The binder covers a surface centered on one helix of the target, a CoB--CoM heterodisulfide reductase iron-sulfur subunit A family protein (the sequence may be a single domain of it). This helix mixes small nonpolar side chains with charged ones and is flanked by a second helix, loops and a short strand. The binder, a 79-residue miniprotein, lays its first two helices across it.

Target sequence: MPADNLRIGVFVCDCGSNIAGAVDTEAVRQYAGTLPNVVAAIRNKYTCADPGQQEIQRAIYEHNLNRVVVASCSPASYEPIFRQCIQGAGLNPYLLEMANIREHCSWVPPGDRPAATSKATDIVTVAVSRAR

Starting binder: HLSRYEIMELYRDEMEAYALYGMDYLYERAENYGGVTPEQRLEFADMMLDRQIDAIMAGEELSEELIEEFVDEFIDMIR

Predicted structure:
Amino acid sequence: MPADNLRIGVFVCDCGSNIAGAVDTEAVRQYAGTLPNVVAAIRNKYTCADPGQQEIQRAIYEHNLNRVVVASCSPASYEPIFRQCIQGAGLNPYLLEMANIREHCSWVPPGDRPAATSKATDIVTVAVSRAR
Amino acid sequence: HLSRYEIMELYRDEMEAYALYGMDYLYERAENYGGVTPEQRLEFADMMLDRQIDAIMAGEELSEELIEEFVDEFIDMIR
């Protein structure tokens, strides 16, 4: 698909005890919104739960998304769930990319939230590149 | 021969780890040039993805030294 027709949605999980405590998720959402082809950058506290999955599906319809990036924890545990989610909205399930903004930031010392946030934006950048 | 898609799936974690290493190296080297923009960061990630796929298809192992070569190439392009 030509890059000028890509419409990417980035969905940032904001679960308070694991991700939001370590990473500034609003900064990550704002960063994602600055990337080429990202037309929706959305943050919520329940991305992997039913309300979050419904929000992803609604955004796919409302923004005509053809790529989905989910920035969350433990992508091995949630990737099948999110693939089923986007498939339910009519998108090819392999057009999902996962960005592990919790565990892949773990080499950053605890309490260095700016460094962890910077690493999370790197992870999202890589995921958006892979989605393209 | 593995396709591009197959490589991206099979080597996902390794490719991500090296791309992140490359970004750290890029930021260190780019400080003298005023840093990099979000668009440049995405351009770097795109180049890194293509170069990693090419290396894997050629039977090369990814390494920090190889990634540093890719970063130096990118720096030369944007100088």

The structures and binding effects described here are a prediction model's presumably reasonable guesses, not measurements. Each step makes substitutions in the reference, the best binder so far, which is initially the starting design.

## Step 1: E16W/D46V

Binder Glu16, in the first helix, hydrogen-bonds to target His104. Binder Asp46, in the second, hydrogen-bonds to target Ser129 and forms a salt bridge with Arg132.

The pair is computed to be favorable and becomes the reference. Trp16 spreads across target Ala99, His104, Ile123, Val126, Ala127 and Arg130, while Val46 rests on Ser129. Burying nonpolar surface may repay the lost polar bonds, though either substitution could be responsible.

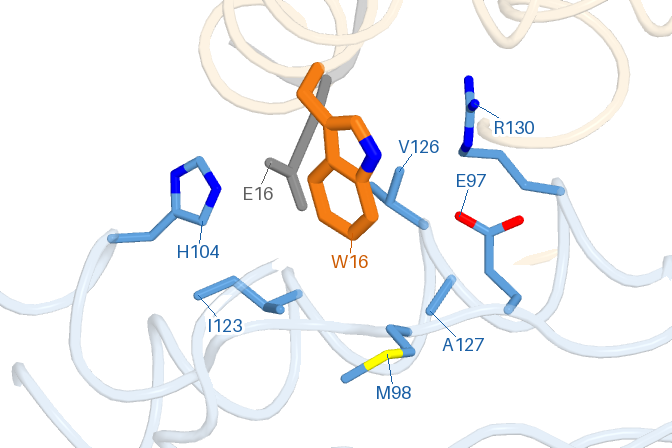
E16W beside target His104, Ile123, Val126 and Arg130, with the old side chain gray, the new one orange and target residues blue. Throughout, dashed lines are the polar contacts of just the one model drawn; the text goes by what most predictions agree on, which may be fewer bonds.

## Step 2: L20K/Y27F

In the first helix, binder Leu20 lies against target His104, Trp107, Asp122 and Ile123. Binder Tyr27 touches target Asp122 and hydrogen-bonds to it.

This variant is predicted to bind much more weakly and is dropped. The model cannot place it reliably, so its contacts are unknown. Lysine brings charge into a largely nonpolar spot, and phenylalanine lacks the bonding hydroxyl; either might hurt.

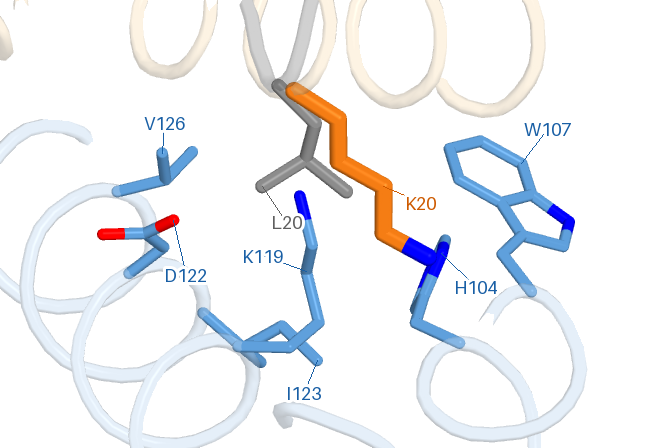
L20K, overlaid on the reference pose, with target His104, Trp107, Asp122 and Ile123.

## Step 3: E9K/D24E

Binder Glu9 sits near the like-charged target Glu79. Binder Asp24 forms a salt bridge with target Lys119, close to Asp122.

Predicted binding is essentially unchanged, and the reference stays. Glu24 keeps the bridge, while Lys9 now neighbors target Arg83, trading one repulsion for another. Binder Arg12 loses its bridge to target Glu79 but bonds to the Met98 backbone. These exchanges may roughly cancel.

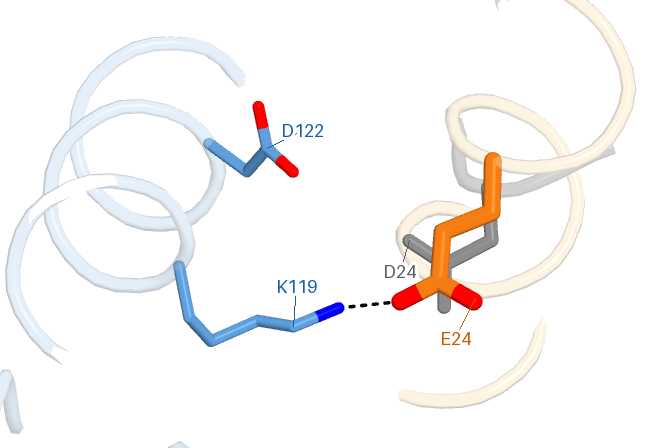
D24E with target Lys119 and Asp122.

## Step 4: R12H/L49V

Binder Arg12 pairs with target Glu79 but also lies near the positive Arg83 and Arg130. Binder Leu49, in the second helix, leans on target Arg130.

The change is computed to be unfavorable and is not kept. His12 only grazes target Glu97 and Arg130. Val49 still reaches Arg130, but binder Met23 loses contact with target Asp122 and Thr125. The smaller side chains may leave a looser fit.

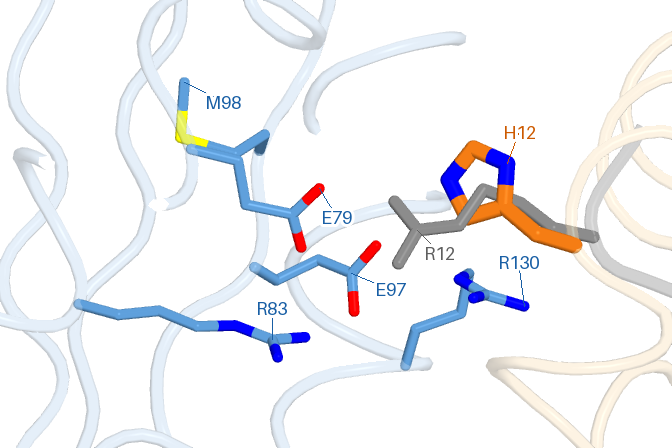
R12H among target Glu79, Arg83, Glu97 and Arg130.

## Step 5: W16E/R41Q/V46D/E65A

Binder Trp16 covers the patch around target Val126, and binder Val46 touches Ser129. Binder Arg41, in the second helix, rests on target Tyr31, hydrogen-bonds to it and Thr121, and forms a salt bridge with Asp122. Binder Glu65, in the third helix, has no lasting target contact.

Much weaker binding is predicted, so the reference stands. Glu16 makes only faint contact, Asp46 recovers its original bonds, and Ala65 stays clear. Gln41 retains just the bond to target Tyr31. Undoing step 1 while dismantling most of the arginine's network plausibly explains the drop.

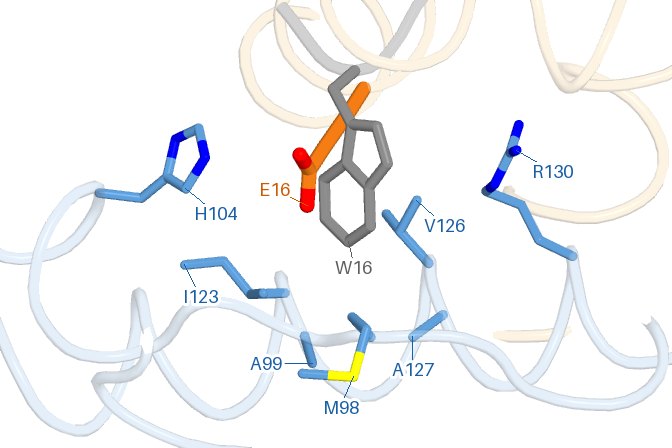
W16E with target Ala99, His104, Ile123, Val126 and Arg130.

## Step 6: A17E/V46L

Binder Ala17 brushes target Trp107, and binder Val46 sits on target Ser129.

The variant is predicted to bind more weakly and is set aside. Glu17 finds no steady partner. Leu46 reaches both target Ser129 and Arg132, yet binder Arg41 loses its hydrogen bond to target Tyr31. The longer leucine may nudge the second helix, but the contacts do not settle the cause.

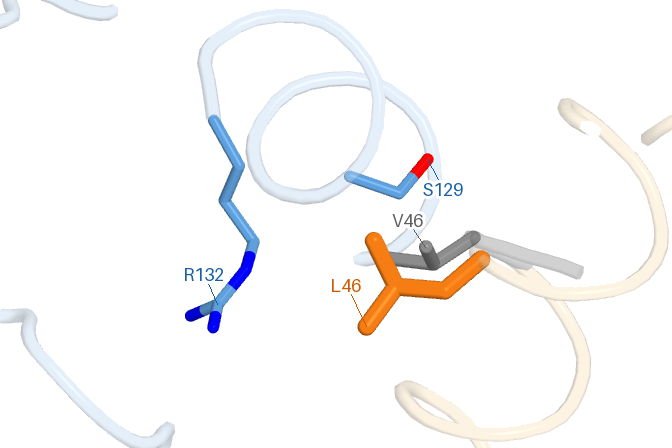
V46L next to target Ser129 and Arg132.

## Step 7: E39G/A45P

Both positions lie in the binder's second helix. Glu39 contacts target Pro36, and Ala45 lightly touches target Thr125, Val126 and Ser129.

These substitutions are computed to be strongly unfavorable and are discarded. Pro45 meets target Ser129, but Gly39 loses its contact, and binder Pro38 and Leu42 come away from target Tyr31 and Thr125, respectively. Glycine adds flexibility and proline cannot donate a backbone hydrogen bond, so the helix itself probably suffers.

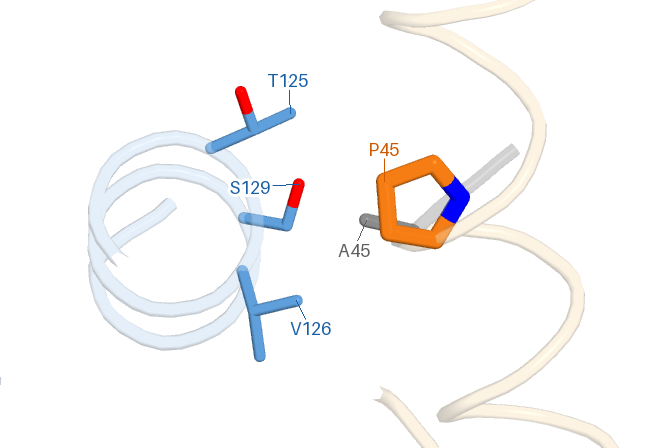
A45P facing target Thr125, Val126 and Ser129.

## Step 8: W16Y/A19I/R41E/L49E

Binder Trp16 and Ala19 both touch target Val126. Binder Arg41 ties together target Tyr31, Thr121 and Asp122, and binder Leu49 lies along Arg130.

The model predicts far weaker binding, and nothing is carried forward. No dependable pose emerges. Glu41 would put negative charge beside target Asp122, an obvious suspect, although crowding by Ile19 or the other substitutions could contribute.

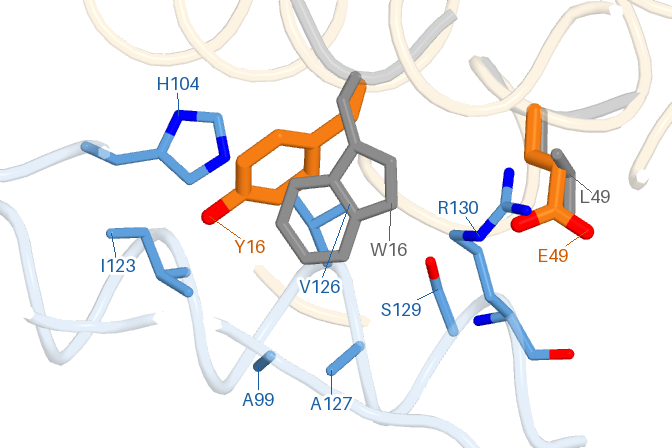
W16Y and L49E, overlaid on the reference pose, with target His104, Val126, Ser129 and Arg130.

## Step 9: Y5R/R12E

Binder Tyr5, early in the first helix, has no consistent target contact. Binder Arg12 bridges to target Glu79, with Arg83 and Arg130 nearby.

This design is predicted to bind more tightly and takes over as the reference. Arg5 lies against target Tyr94. Glu12 gives up the bridge and sits near the like-charged target Glu97, but the repulsion from the arginines is gone. That relief, the new contact, or both may account for the gain.

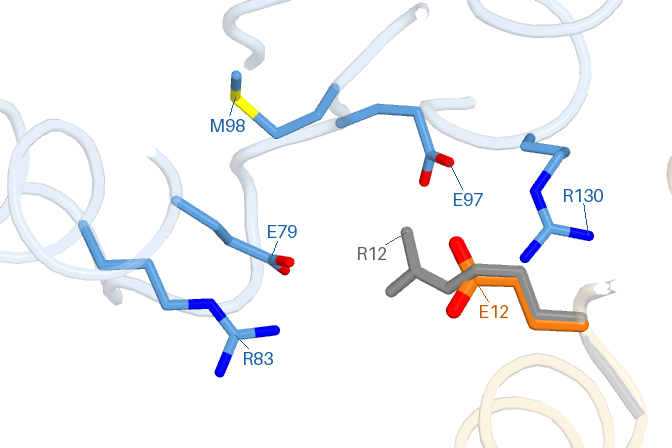
R12E with target Glu79, Arg83, Glu97 and Arg130.

## Step 10: W16L/L42Y

Binder Trp16 spans the patch from target His104 to Arg130. Binder Leu42 nestles between the target's Leu35–Pro36 loop and Thr125, Val128 and Ser129 on its central helix.

The result is computed to be unfavorable, leaving the reference in place. Leu16 touches only target Val126, although binder Glu12 gains a salt bridge to Arg130. Tyr42 reaches target Arg132 but misses Leu35 and Thr125, suggesting that a flat ring fits this hollow less well than branched leucine.

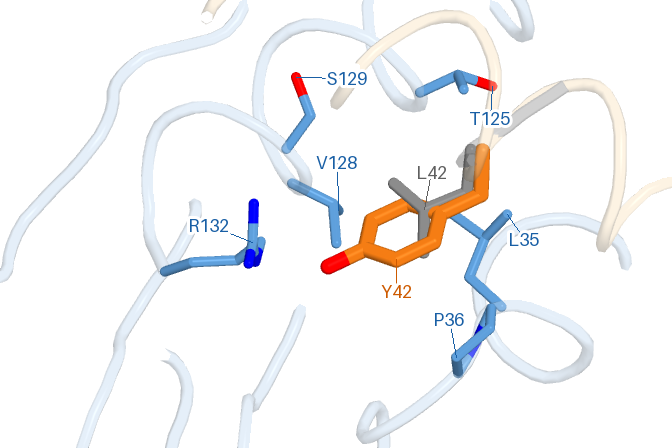
L42Y with target Leu35, Pro36, Thr125, Val128, Ser129 and Arg132.

## Step 11: E39V/V46S

In the second helix, binder Glu39 touches target Pro36 and binder Val46 touches target Ser129.

Weaker binding is predicted, and neither substitution is retained. Val39 keeps the proline contact, while Ser46 exchanges packing for a hydrogen bond to target Arg132. Such an exposed bond competes with water and may be worth less than the nonpolar contact it replaces.

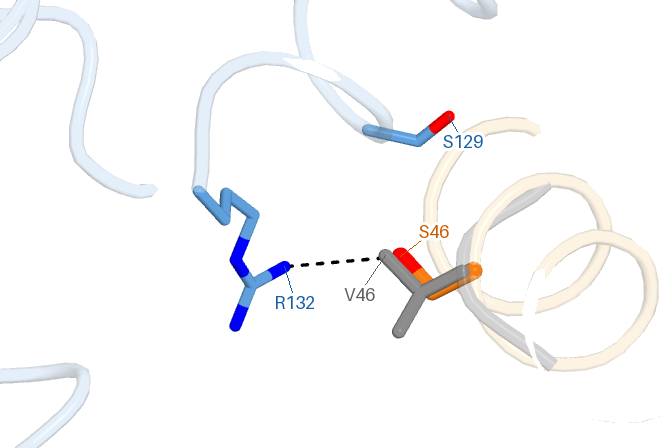
V46S beside target Ser129 and Arg132.

## Step 12: R5K/R41K

Binder Arg5 rests on target Tyr94, and binder Arg41 engages target Tyr31, Thr121 and Asp122.

Although both charges are preserved, the pair is computed to be unfavorable and is rejected. Lys5 has no stable contact, and Lys41 merely skims target Tyr31 and Thr125. Lysine lacks arginine's flat guanidinium group, which can lie on aromatic rings and donate hydrogen bonds in several directions. That could matter at either site.

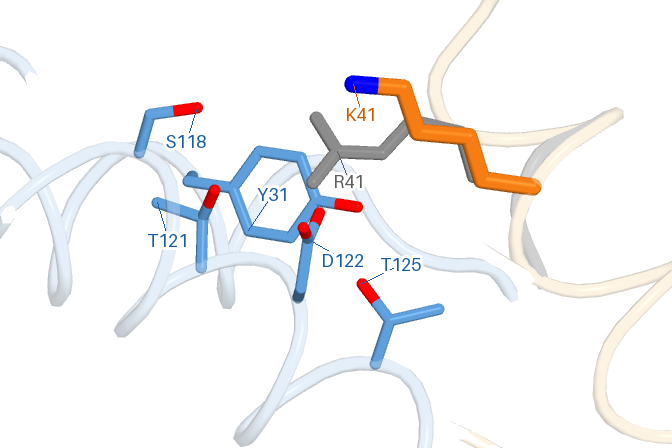
R41K with target Tyr31, Thr121, Asp122 and Thr125.

## Step 13: W16L/R41K

Binder Trp16 covers target His104, Ile123, Val126, Ala127 and Arg130, while binder Arg41 holds its network around target Asp122.

The computed effect is about neutral, so the reference is unchanged. Leu16 keeps only target Val126, and Lys41 again makes little contact. However, binder Glu12 forms a salt bridge with target Arg130 and binder Met23 gains Thr125, perhaps compensating. Neither Trp16 nor Arg41 appears indispensable here, which points tentatively to L42Y and R5K as the costs in steps 10 and 12.

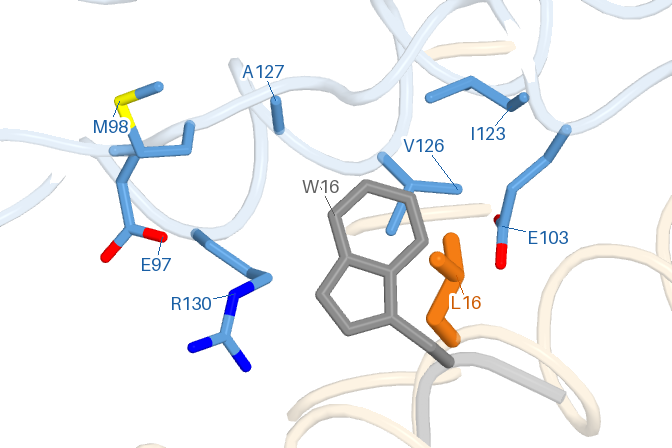
W16L with target Ile123, Val126, Ala127 and Arg130.

## Step 14: M23Y/L42A

Binder Met23 makes light contact with target Asp122, Thr125 and Val126. Binder Leu42 fills the hollow between target Pro36 and Val128.

This variant is predicted to bind far more weakly and goes no further. Tyr23 presses on target Asp122 and Val126, but Ala42 reaches only Pro36. Binder Leu20 and Pro38 also lose contacts. An emptied hollow is a likely cause, and the bulky tyrosine may displace its neighbors.

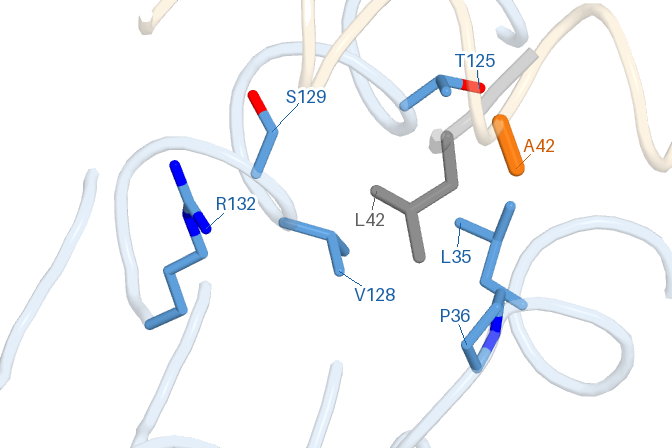
L42A with target Leu35, Pro36, Thr125, Val128 and Ser129.

## Step 15: R5K/L20Y

Binder Arg5 contacts target Tyr94, and binder Leu20 sits among target His104, Trp107, Asp122 and Ile123.

The combination is computed to be highly unfavorable and is not adopted. Its placement on the target is too uncertain to read contacts from. Tyrosine may be too large for the leucine's space. Together with step 2, this suggests position 20 is restrictive, though it never changes alone.

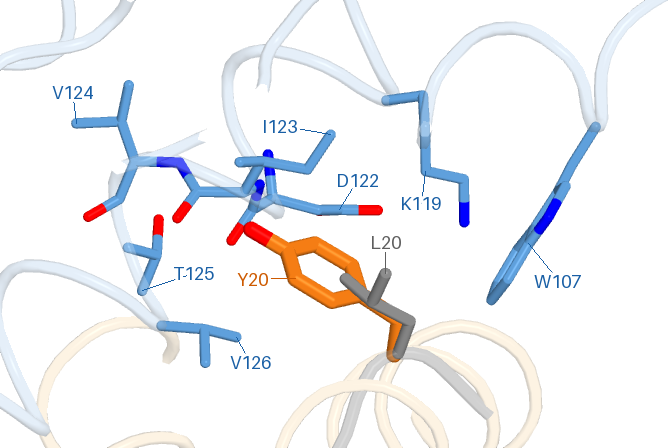
L20Y, overlaid on the reference pose, with target Trp107, Lys119, Asp122 and Ile123.

## Step 16: E9R/W16E/A19T/E68R

Binder Glu9 grazes target Arg83 and Tyr94. Binder Trp16 covers the patch around target Val126, which binder Ala19 also touches. Binder Glu68, in the third helix, has no steady target partner.

Tighter binding is predicted, and this becomes the reference. Arg9 forms a salt bridge with target Glu97, despite lying near Arg130, and binder Glu12 bridges to Arg130. Glu16 and Thr19 both contact target Val126, while Arg68 stays off the interface.

The Glu12 bridge also appears with Leu16, so removing the bulky tryptophan may let it form. Complementary charges could then outweigh the lost packing. Step 5 also has Glu16, but lacks these partners and alters binder Arg41 and Val46.

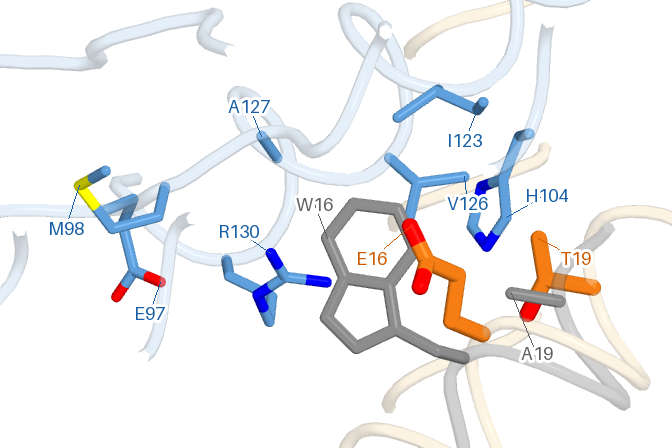
W16E and A19T with target Glu97, His104, Val126 and Arg130.

## Step 17: E12W/R41V

Binder Glu12 lies against target Arg130 and pairs with its charge. Binder Arg41 bonds to target Tyr31, Thr121 and Asp122.

The variant is predicted to bind much more weakly, so the reference holds. Trp12 packs against target Val126 and Arg130, but Val41 scarcely reaches Tyr31 and Thr125. Binder Arg9 also loses its bridge to target Glu97. The added nonpolar contact apparently cannot replace the polar networks on both helices.

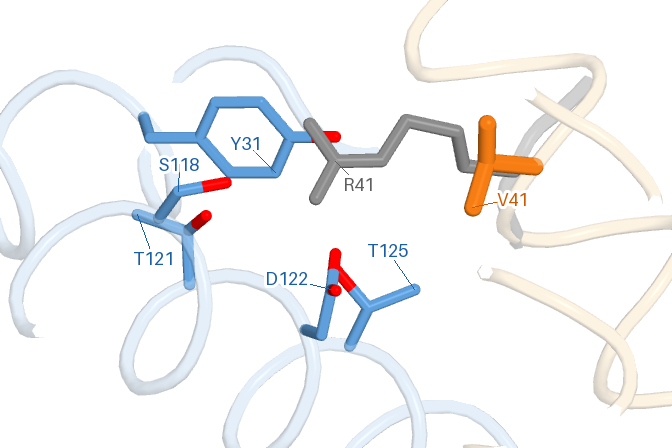
R41V with target Tyr31, Thr121, Asp122 and Thr125.

## Step 18: Y27F/R41E

Binder Tyr27 and Arg41 converge on target Asp122 from different helices, offering a hydrogen bond and a salt bridge, respectively.

The pair is computed to be severely unfavorable and is left behind. The model finds no trustworthy arrangement of the complex. Presumably target Asp122 loses both partners and faces a repelling glutamate instead.

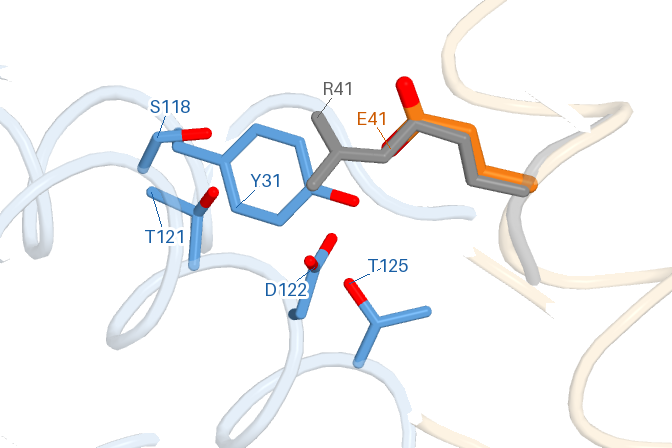
R41E, overlaid on the reference pose, with target Tyr31, Thr121 and Asp122.

## The resulting design

The best design is the one from step 16. It carries Y5R/E9R/R12E/A19T/D46V/E68R, with position 16 back at glutamate. It is predicted to bind far more tightly than the start, and its modelled interface is confident.

Final binder: HLSRREIMRLYEDEMEAYTLYGMDYLYERAENYGGVTPEQRLEFAVMMLDRQIDAIMAGEELSEELIREFVDEFIDMIR

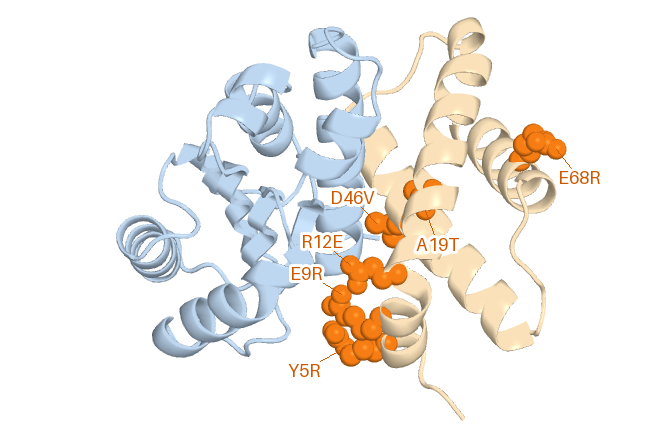
The whole final complex, with the target pale blue, the binder pale orange and side chains that differ from the start as orange spheres.

## What this target wants

Because substitutions always come in groups, these preferences are inferences. The predictions favor aliphatic packing along the target's central helix: binder Leu20 on Ile123, Met23 on Thr125 and Val126, Leu42 between Pro36 and Val128, Val46 on Ser129, and Leu49 on Arg130. Binder position 16 accommodates tryptophan, but glutamate serves in the best design, alongside Thr19 and suitable charged neighbors.

They also favor matched polar groups. Binder Tyr27 and Arg41 meet target Asp122, an acid at binder position 24 meets Lys119, and binder Arg9 and Glu12 complement target Glu97 and Arg130. Arginine also seems preferable to lysine at binder position 5.

In the binder, the predictions argue against an acid at position 41, lysine or tyrosine at 20, alanine or tyrosine at 42, and glycine or proline within the second helix.